Student: The target is the probable septum site-determining protein MinC from Hyphomicrobiales: MKMTEVLPNRKAVRLRGRSFLALVLSPELPFRDWLAQLDDLARRSTGFFLGRPIVLDVAGLPITREQLAELLSELNKRNVRVMGIEGALPSILGPGMPPEMRGGRNAADIEMPDETSAAPTKPGSAPQAAPAGARLVPPPVTPSLLIETPVRSGQSIIFPEGDVTVLGHVASGSEVIAGGSIHVYGALRGRALAGSAGNANARIFCRKLEAELIAIDGLYKTAEDLDPKTLGQPVHIWLDDTVLKTVLLSN

The starting nanobody, numbered sequentially along the chain, is: QVQLVESGGGSVQAGGSLRLSCAASGRTSSNDTMAWFRQAPGKERENVAVINTVFRYTYYAESVKGRFTISRDNAKNTVYLQMNSLKPEDTAVYYCAAPKIKRIIPYSPEGYDYWGQGTQVTVSS

Co-folded model of the target and the binder:
């Protein structure tokens, strides 16, 4: 039996809006030195990050169109996928470059439209006005992100700038990725990747080790690699040369 | 210790296909990262493809993207390289490699500790 269609053609193009989290890469001059640092990080640990969509933030850089084009070419050779550029004056954007991006929000400010996202608590990472009375050489500021709710399955916390502290559980099927140390005041059941910006001195702490994966500076263990004596226990994890060490926390 | 044994090399005309295999034995039943490298006469050894089953990641050198496919059969502890649309430039000794230490992405040969003996692939015009 044949059916005769009255309108055989439908609209060929549909438009839908989606929100995605992207990592922001902030290059520094001179680009040669910055690219060498990026190469070192990619060789050790940051390849996981660089496989994700990247927004290139060039705000405040005094560069020409030619310098930006060269930087984009060098990133492309490194398989870094730049999806957009922030902070570029229109005069330095050229044909064939990724589109200008505006209005991006920090990950802590973004609520997922799906019901699966937990609203992150207000991060304590916003810089406070420093007191004028600091006279000594100030110590380097290490950024810290505080998550006051559990990290649920399907969620990712990504904070390459520094440490992440979770005041709850990290569920199976979720992940926490930090440039610094990770502290889980609860059960770590998902994946924890510390030191992901090349910091071999980063550590992982949790109240109950049930992790699918732990990693520091690109060296990892999966659940089957974990010492059975440490499962379900409060632990401290660090990298000794190329070996992930796990020690029971006392007190 | 890990032993890696390549097979499936041979001679083929340009445009043809070959499938290389790398059987791993020794250590644990599973190596998370496996790679293929190749070395043409007078050239340095270069990365061709990498697979990591934990992160479900694959990498291909630009020269082989779209033509080569790396895959893994974890039950057989075997990694494959399906090479299609072969060109004379693909002529080389192909090596299978694995790292001793679980690392997310070792691209360079220095990140790999175990190597197979190599299998010759020759592509005639």
């Amino acid at each position: 039996m044949k059916m005769t269609e009255v309108l055989p053609n439908r609209k060929a193009v549909r438009l839908r809006g989606r929100s995605f989290l992207a990592l922001v890469l902030s290059p520094e001059l001179p680009f040669r030195d910055w690219l060498a640092q990026l190469d070192d990080l990619a060789r050790r640990s940051t390849g996981f990050f660089l496989g994700r969509p990247i927004v290139l933030d060039v705000a405040g850089l005094p560069i020409t169109r030619e310098q930006l084009a060269e930087l984009l070419s060098e990133l492309n050779k490194r398989n870094v996928r730049v999806m957009g550029i922030e902070g570029a004056l229109p005069s330095i954007l050229g044909p064939g470059m990724p589109p200008e991006m505006r209005g991006g929000r920090n990950a802590a400010d973004i609520e997922m439209p799906d019901e699966t996202s937990a609203a992150p608590t207000k991060p304590g990472s916003a810089p406070q006005a420093a007191p004028a009375g600091a006279r000594l050489v100030p110590p380097p500021v290490t950024p810290s992100l505080l998550i006051e709710t559990p990290v649920r399955s399907g969620q990712s916390i990504i904070f390459p700038e520094g440490d992440v502290t979770v005041l709850g559980h990290v569920a199976s099927g979720s992940e926490v990725i930090a440039g610094g140390s990770i502290h889980v005041y609860g059960a770590l059941r998902g994946r924890a990747l510390a030191g992901s910006a090349g910091n071999a001195n980063a550590r992982i702490f949790c109240r109950k080790l049930e992790a699918e994966l732990i990693a520091i500076d690109g060296l990892y263990k999966t659940a089957e690699d974990l010492d059975p004596k440490t499962l379900g226990q409060p632990v401290h994890i660090w990298l000794d040369d190329t070996v992930l060490k796990t020690v029971l926390l006392s007190n | 210790q890990v032993q890696l044994v390549e097979s499936g090399g041979g001679s083929v005309q340009a445009g043809g296909s070959l499938r290389l295999s790398c059987a791993a034995s020794g250590r644990t039943s599973s190596n998370d990262t496996m790679a293929w490298f190749r070395q043409a006469p007078g050239k340095e050894r270069e990365n061709v493809a990498v697979i990591n089953t934990v992160f479900r990641y694959t990498y291909y050198a630009e020269s082989v993207k779209g033509r080569f496919t790396i895959s893994r059969d974890n039950a057989k502890n075997t990694v494959y390289l399906q090479m299609n649309s072969l060109k004379p430039e693909d002529t080389a000794v192909y090596y299978c490699a694995a790292p001793k230490i679980k690392r997310i992405i070792p691209y360079s040969p220095e990140g790999y500790d175990y190597w197979g003996q190599g299998t010759q692939v020759t592509v005639s015009s």

Tutor: All structures and binding effects here are computed, and none has been measured.

Student: What does N52S+F55R+Y59N do in the binder's CDR2?

Tutor: Predicted binding is far weaker, and no reliable complex emerges. F55 originally rests against target strand residues R191, L193, L213 and Y220, while N52 and Y59 only graze the target. Arginine plausibly suits those leucines and the positive R191 poorly, though the swaps aren't separated.

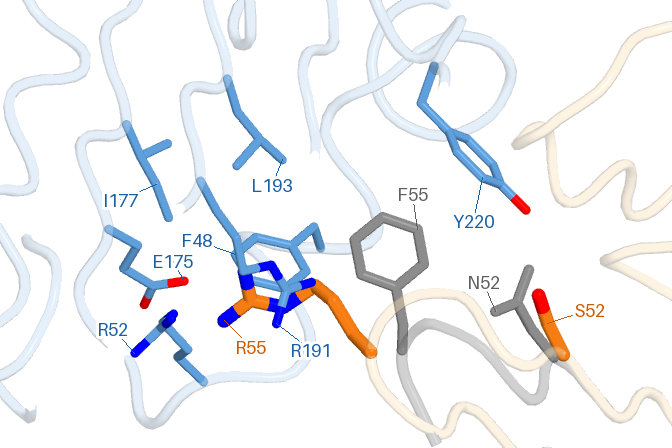
F55R and N52S overlaid on the earlier pose near target R191, L193 and Y220, with old side chains gray, new ones orange and target residues blue. In every panel, a dashed line is a polar contact in that particular model; the description keeps to bonds found in a majority of the models.

Student: And V54F+F55M?

Tutor: Computed binding drops sharply, with no trustworthy placement. Binder V54 sits against target Y220 and T222. Phenylalanine may crowd that spot, while methionine gives up the flat ring at 55.

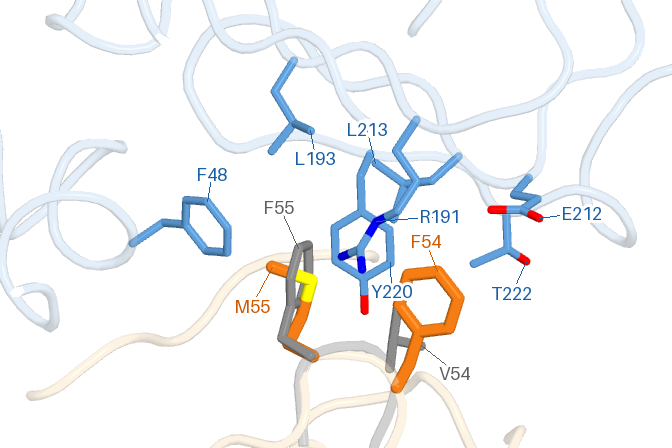
V54F and F55M overlaid on the earlier pose near target L193, Y220 and T222.

Student: How about Y57I+I105M+Y107T?

Tutor: The predicted effect is strongly positive, and this mutant becomes the incumbent. In CDR3, I105 lay against target G47; M105 instead lies against T46, with a backbone hydrogen bond. Positions 57 and 107 had no stable contact, but now I57 brushes target G47 and L50, and T107 brushes T46. The set may fit this surface better, though no swap earns individual credit.

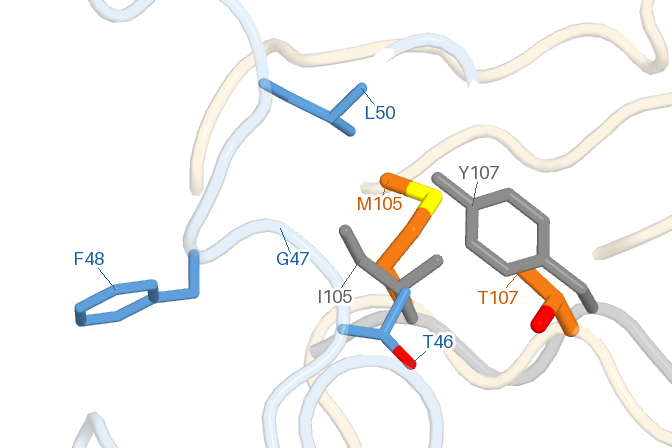
I105M and Y107T beside target T46, G47 and L50.

Student: What about F55Y+R56Y on that incumbent?

Tutor: Computed binding goes down a long way, and the pose is uncertain. Binder R56 had no lasting contact, whereas F55 was nestled against target L193, L213 and Y220. An added hydroxyl may be costly to bury there.

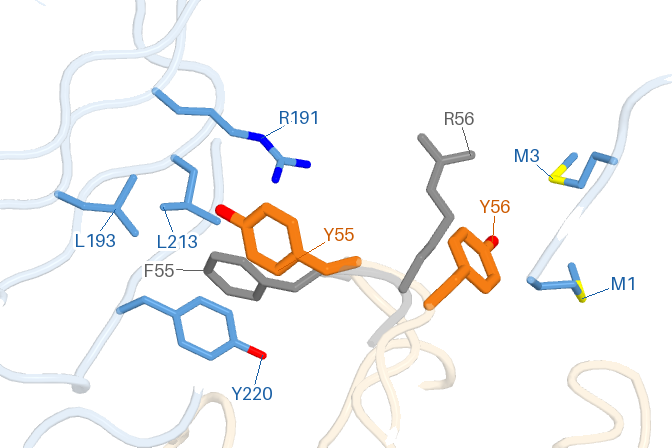
F55Y and R56Y overlaid on the earlier pose near target L193, L213 and Y220.

Student: And R56D+G111Y?

Tutor: Predicted binding is stronger, so both swaps join the incumbent. Binder 56 still makes no steady contact, and Y111 in CDR3 just reaches the target's helical R43, which glycine didn't. Such light contact doesn't really explain the gain.

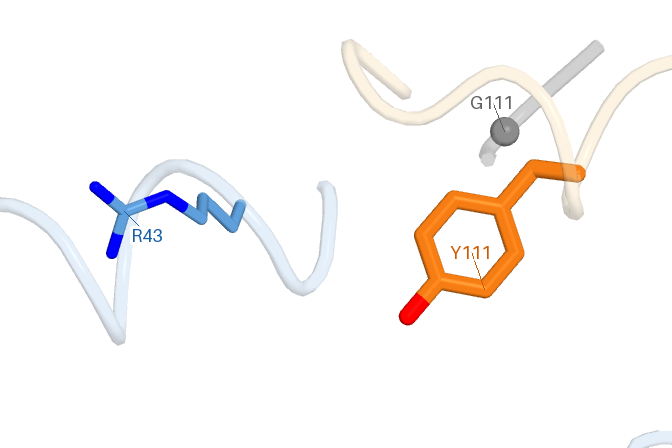
G111Y beside target R43.

Student: What happens with K102R+M105W in CDR3?

Tutor: The predicted effect is negative. Binder K102 pairs backbone to backbone with target Y220 and forms a salt bridge with D225. Arginine keeps both and adds a hydrogen bond to T222. W105 leans on target T46 and G47, whereas the incumbent's M105 now only skims A42 and S45. Binder N52 also gains a hydrogen bond to Y220, so the contacts leave the loss unexplained.

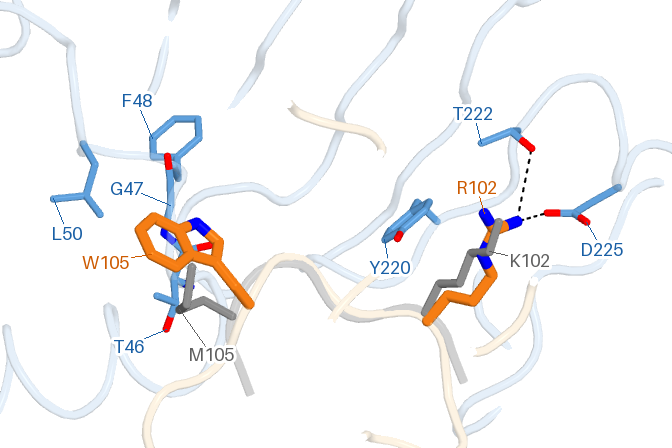
K102R and M105W with target T46, G47, Y220, T222 and D225.

Student: How does D32Y+F55L+R103I fare?

Tutor: Predicted binding is much weaker. In CDR1, Y32 still touches target Y220 but lacks D32's hydrogen bond. L55 trades Y220 for R191, and I103 retains R103's contact with target L219. The binder shifts, its V54 losing Y220 and a backbone hydrogen bond to R191 while gaining L213, and its I101 leaving L219. A loosened hold around Y220 may be responsible.

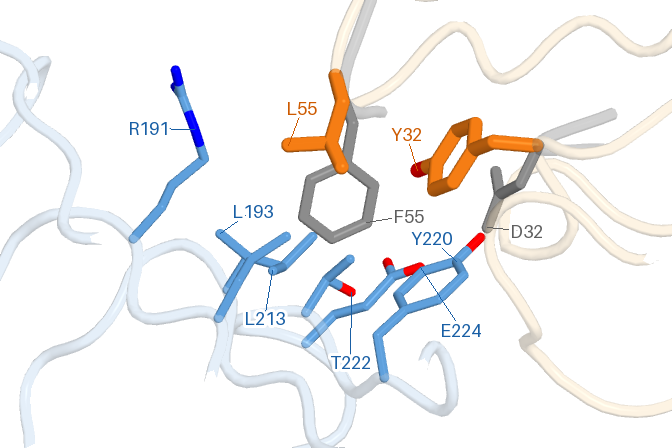
F55L and D32Y near target R191, L213 and Y220, with the old binder overlaid on the new pose.

Student: And D32G+F55V?

Tutor: Computed binding goes down. G32 hardly meets target Y220 and loses the hydrogen bond, while V55 only grazes target R191 and L213. The pose moves, and binder I101 leaves L219. These smaller residues probably leave the site underfilled.

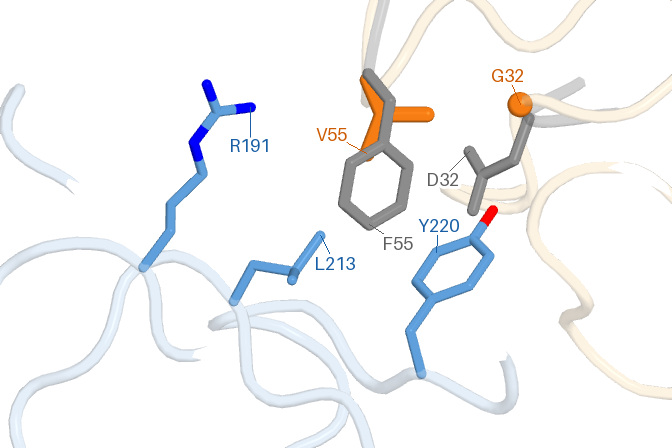
F55V and D32G near target R191, L213 and Y220, with the old binder overlaid on the new pose.

Student: What of D32S+V54T+F55Y?

Tutor: The predicted effect is heavily negative, with no dependable pose. All these positions touched target Y220. Serine may be too short to replace D32's hydrogen bond, and the other swaps bring hydroxyls into largely nonpolar contacts.

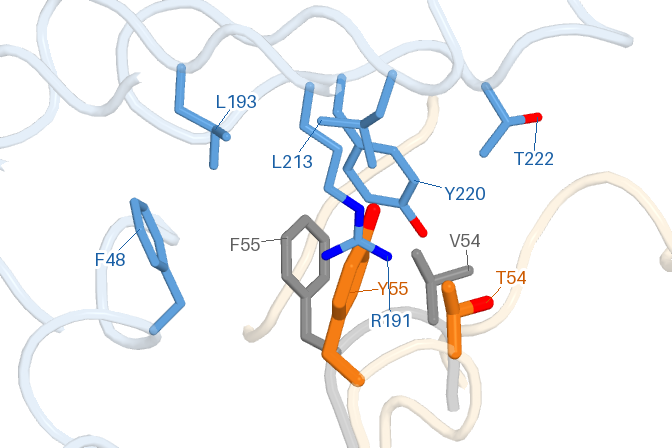
F55Y and V54T overlaid on the earlier pose near target L193, Y220 and T222.

Student: And K102Y+R103V?

Tutor: Computed binding falls steeply, and the binder can't be placed reliably. Tyrosine lacks the positive charge K102 offers target D225, and valine shortens the side chain that lay against L219. Either could matter.

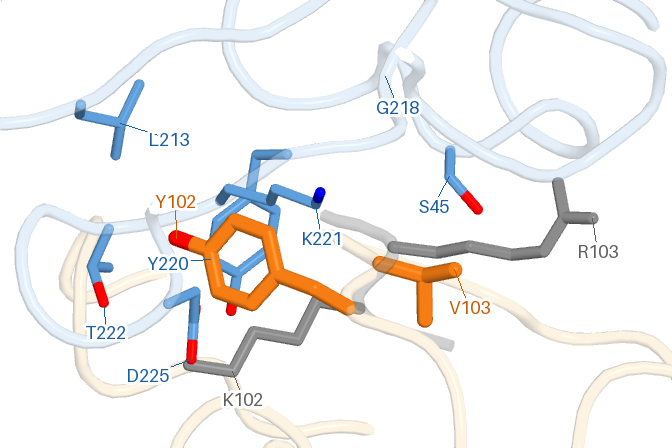
K102Y and R103V overlaid on the earlier pose near target G218, Y220 and D225.

Student: What does F55G+Y59H do?

Tutor: Predicted binding weakens greatly, leaving no credible arrangement. Binder Y59 only brushed target N79, so removing the ring that covered L193, L213 and Y220 is the likelier cause.

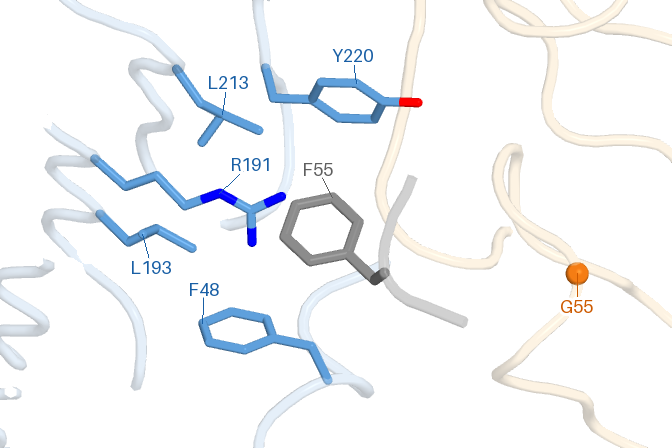
F55G overlaid on the earlier pose near target L193, L213 and Y220.

Student: How about F55V+K102R+Y111P?

Tutor: There is a large negative predicted effect. R102 keeps its bonds to target Y220 and D225 and adds T222. However, V55 merely skims R191 and L213, P111 loses the light touch on R43, and the binder shifts. Arginine's extra contact apparently cannot compensate.

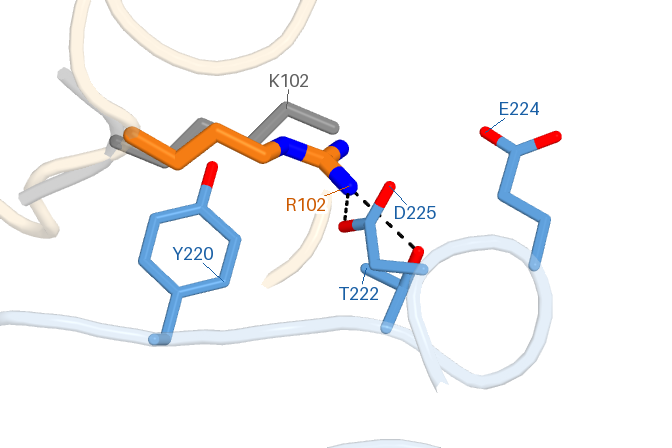
K102R near target Y220, T222 and D225, with the old binder overlaid on the new pose.

Student: And V54M+F55P?

Tutor: Computed binding is far lower, and the placement is unclear. Proline removes the aromatic ring and restricts the backbone, possibly disturbing the neighboring hydrogen bond from binder 54 to target R191. Methionine may also fit poorly beside T222.

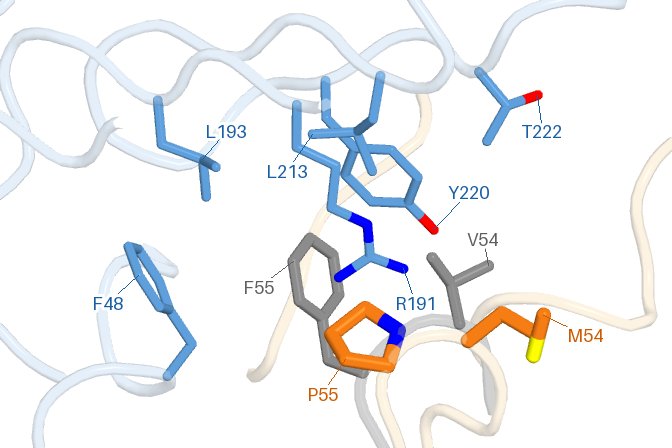
F55P and V54M overlaid on the earlier pose near target R191, Y220 and T222.

Student: What about F55M+T58G?

Tutor: Predicted binding is a great deal weaker. M55 keeps target L193 and L213 but misses Y220, and G58 loses a faint contact with N79. As the pose shifts, binder D32 and V54 lose their hydrogen bonds, and I101 slips off L219. This suggests that covering the leucines alone isn't enough.

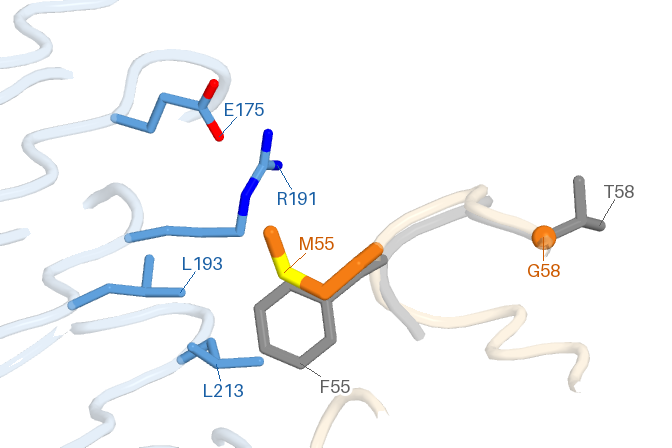
F55M and T58G near target R191, L193 and L213, with the old binder overlaid on the new pose.

Student: And T53W+S108E?

Tutor: Computed binding goes up, making this the incumbent. In CDR3, S108 had no stable partner, but E108 forms a salt bridge with target R43. Binder 53 has no steady contact before or after, and V54 loses its contact with Y220. The charge pair plausibly helps, though an indirect contribution from tryptophan remains possible.

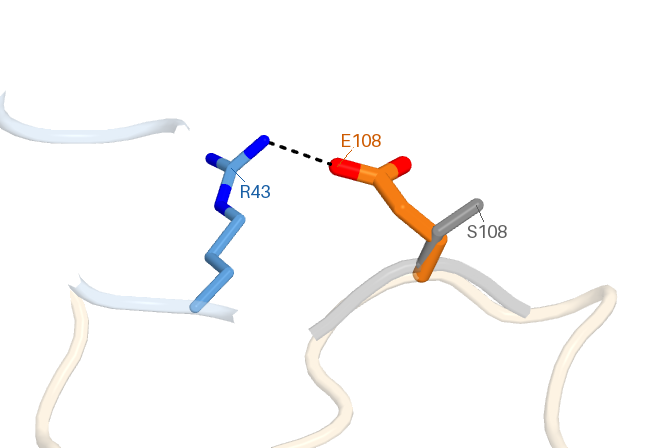
S108E beside target R43.

Student: Which design is best overall?

Tutor: That one, carrying T53W+R56D+Y57I+I105M+Y107T+S108E+G111Y. Its modelled interface is confident, and its predicted binding is far stronger than the start's: QVQLVESGGGSVQAGGSLRLSCAASGRTSSNDTMAWFRQAPGKERENVAVINWVFDITYYAESVKGRFTISRDNAKNTVYLQMNSLKPEDTAVYYCAAPKIKRIMPTEPEYYDYWGQGTQVTVSS

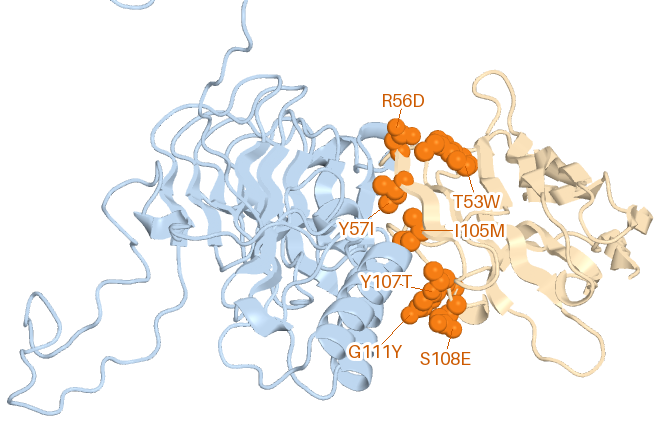
The final complex, with the target pale blue, the binder pale orange and side chains differing from the start as orange spheres.

Student: So what does this target want from a binder?

Tutor: The predictions favor a close hold around target Y220. Binder D32 and N52 offer it hydrogen bonds, and F55 spans it together with L193 and L213. A compact V54 fits beside T222, its backbone bonding to R191. In CDR3, K102 and I104 pair their backbones with target Y220 and G218, while I101 and R103 cover T242 and L219.

They also favor complementary charges, with K102 facing target D225 and E108 facing R43. Farther out, nonpolar I57 meets target L50, and framework K65 hydrogen-bonds to the backbone of K77.

Above all, they argue against replacing F55. Every mutant that changes it has weaker predicted binding, as does every one changing D32, V54 or K102, although each of those swaps comes with others.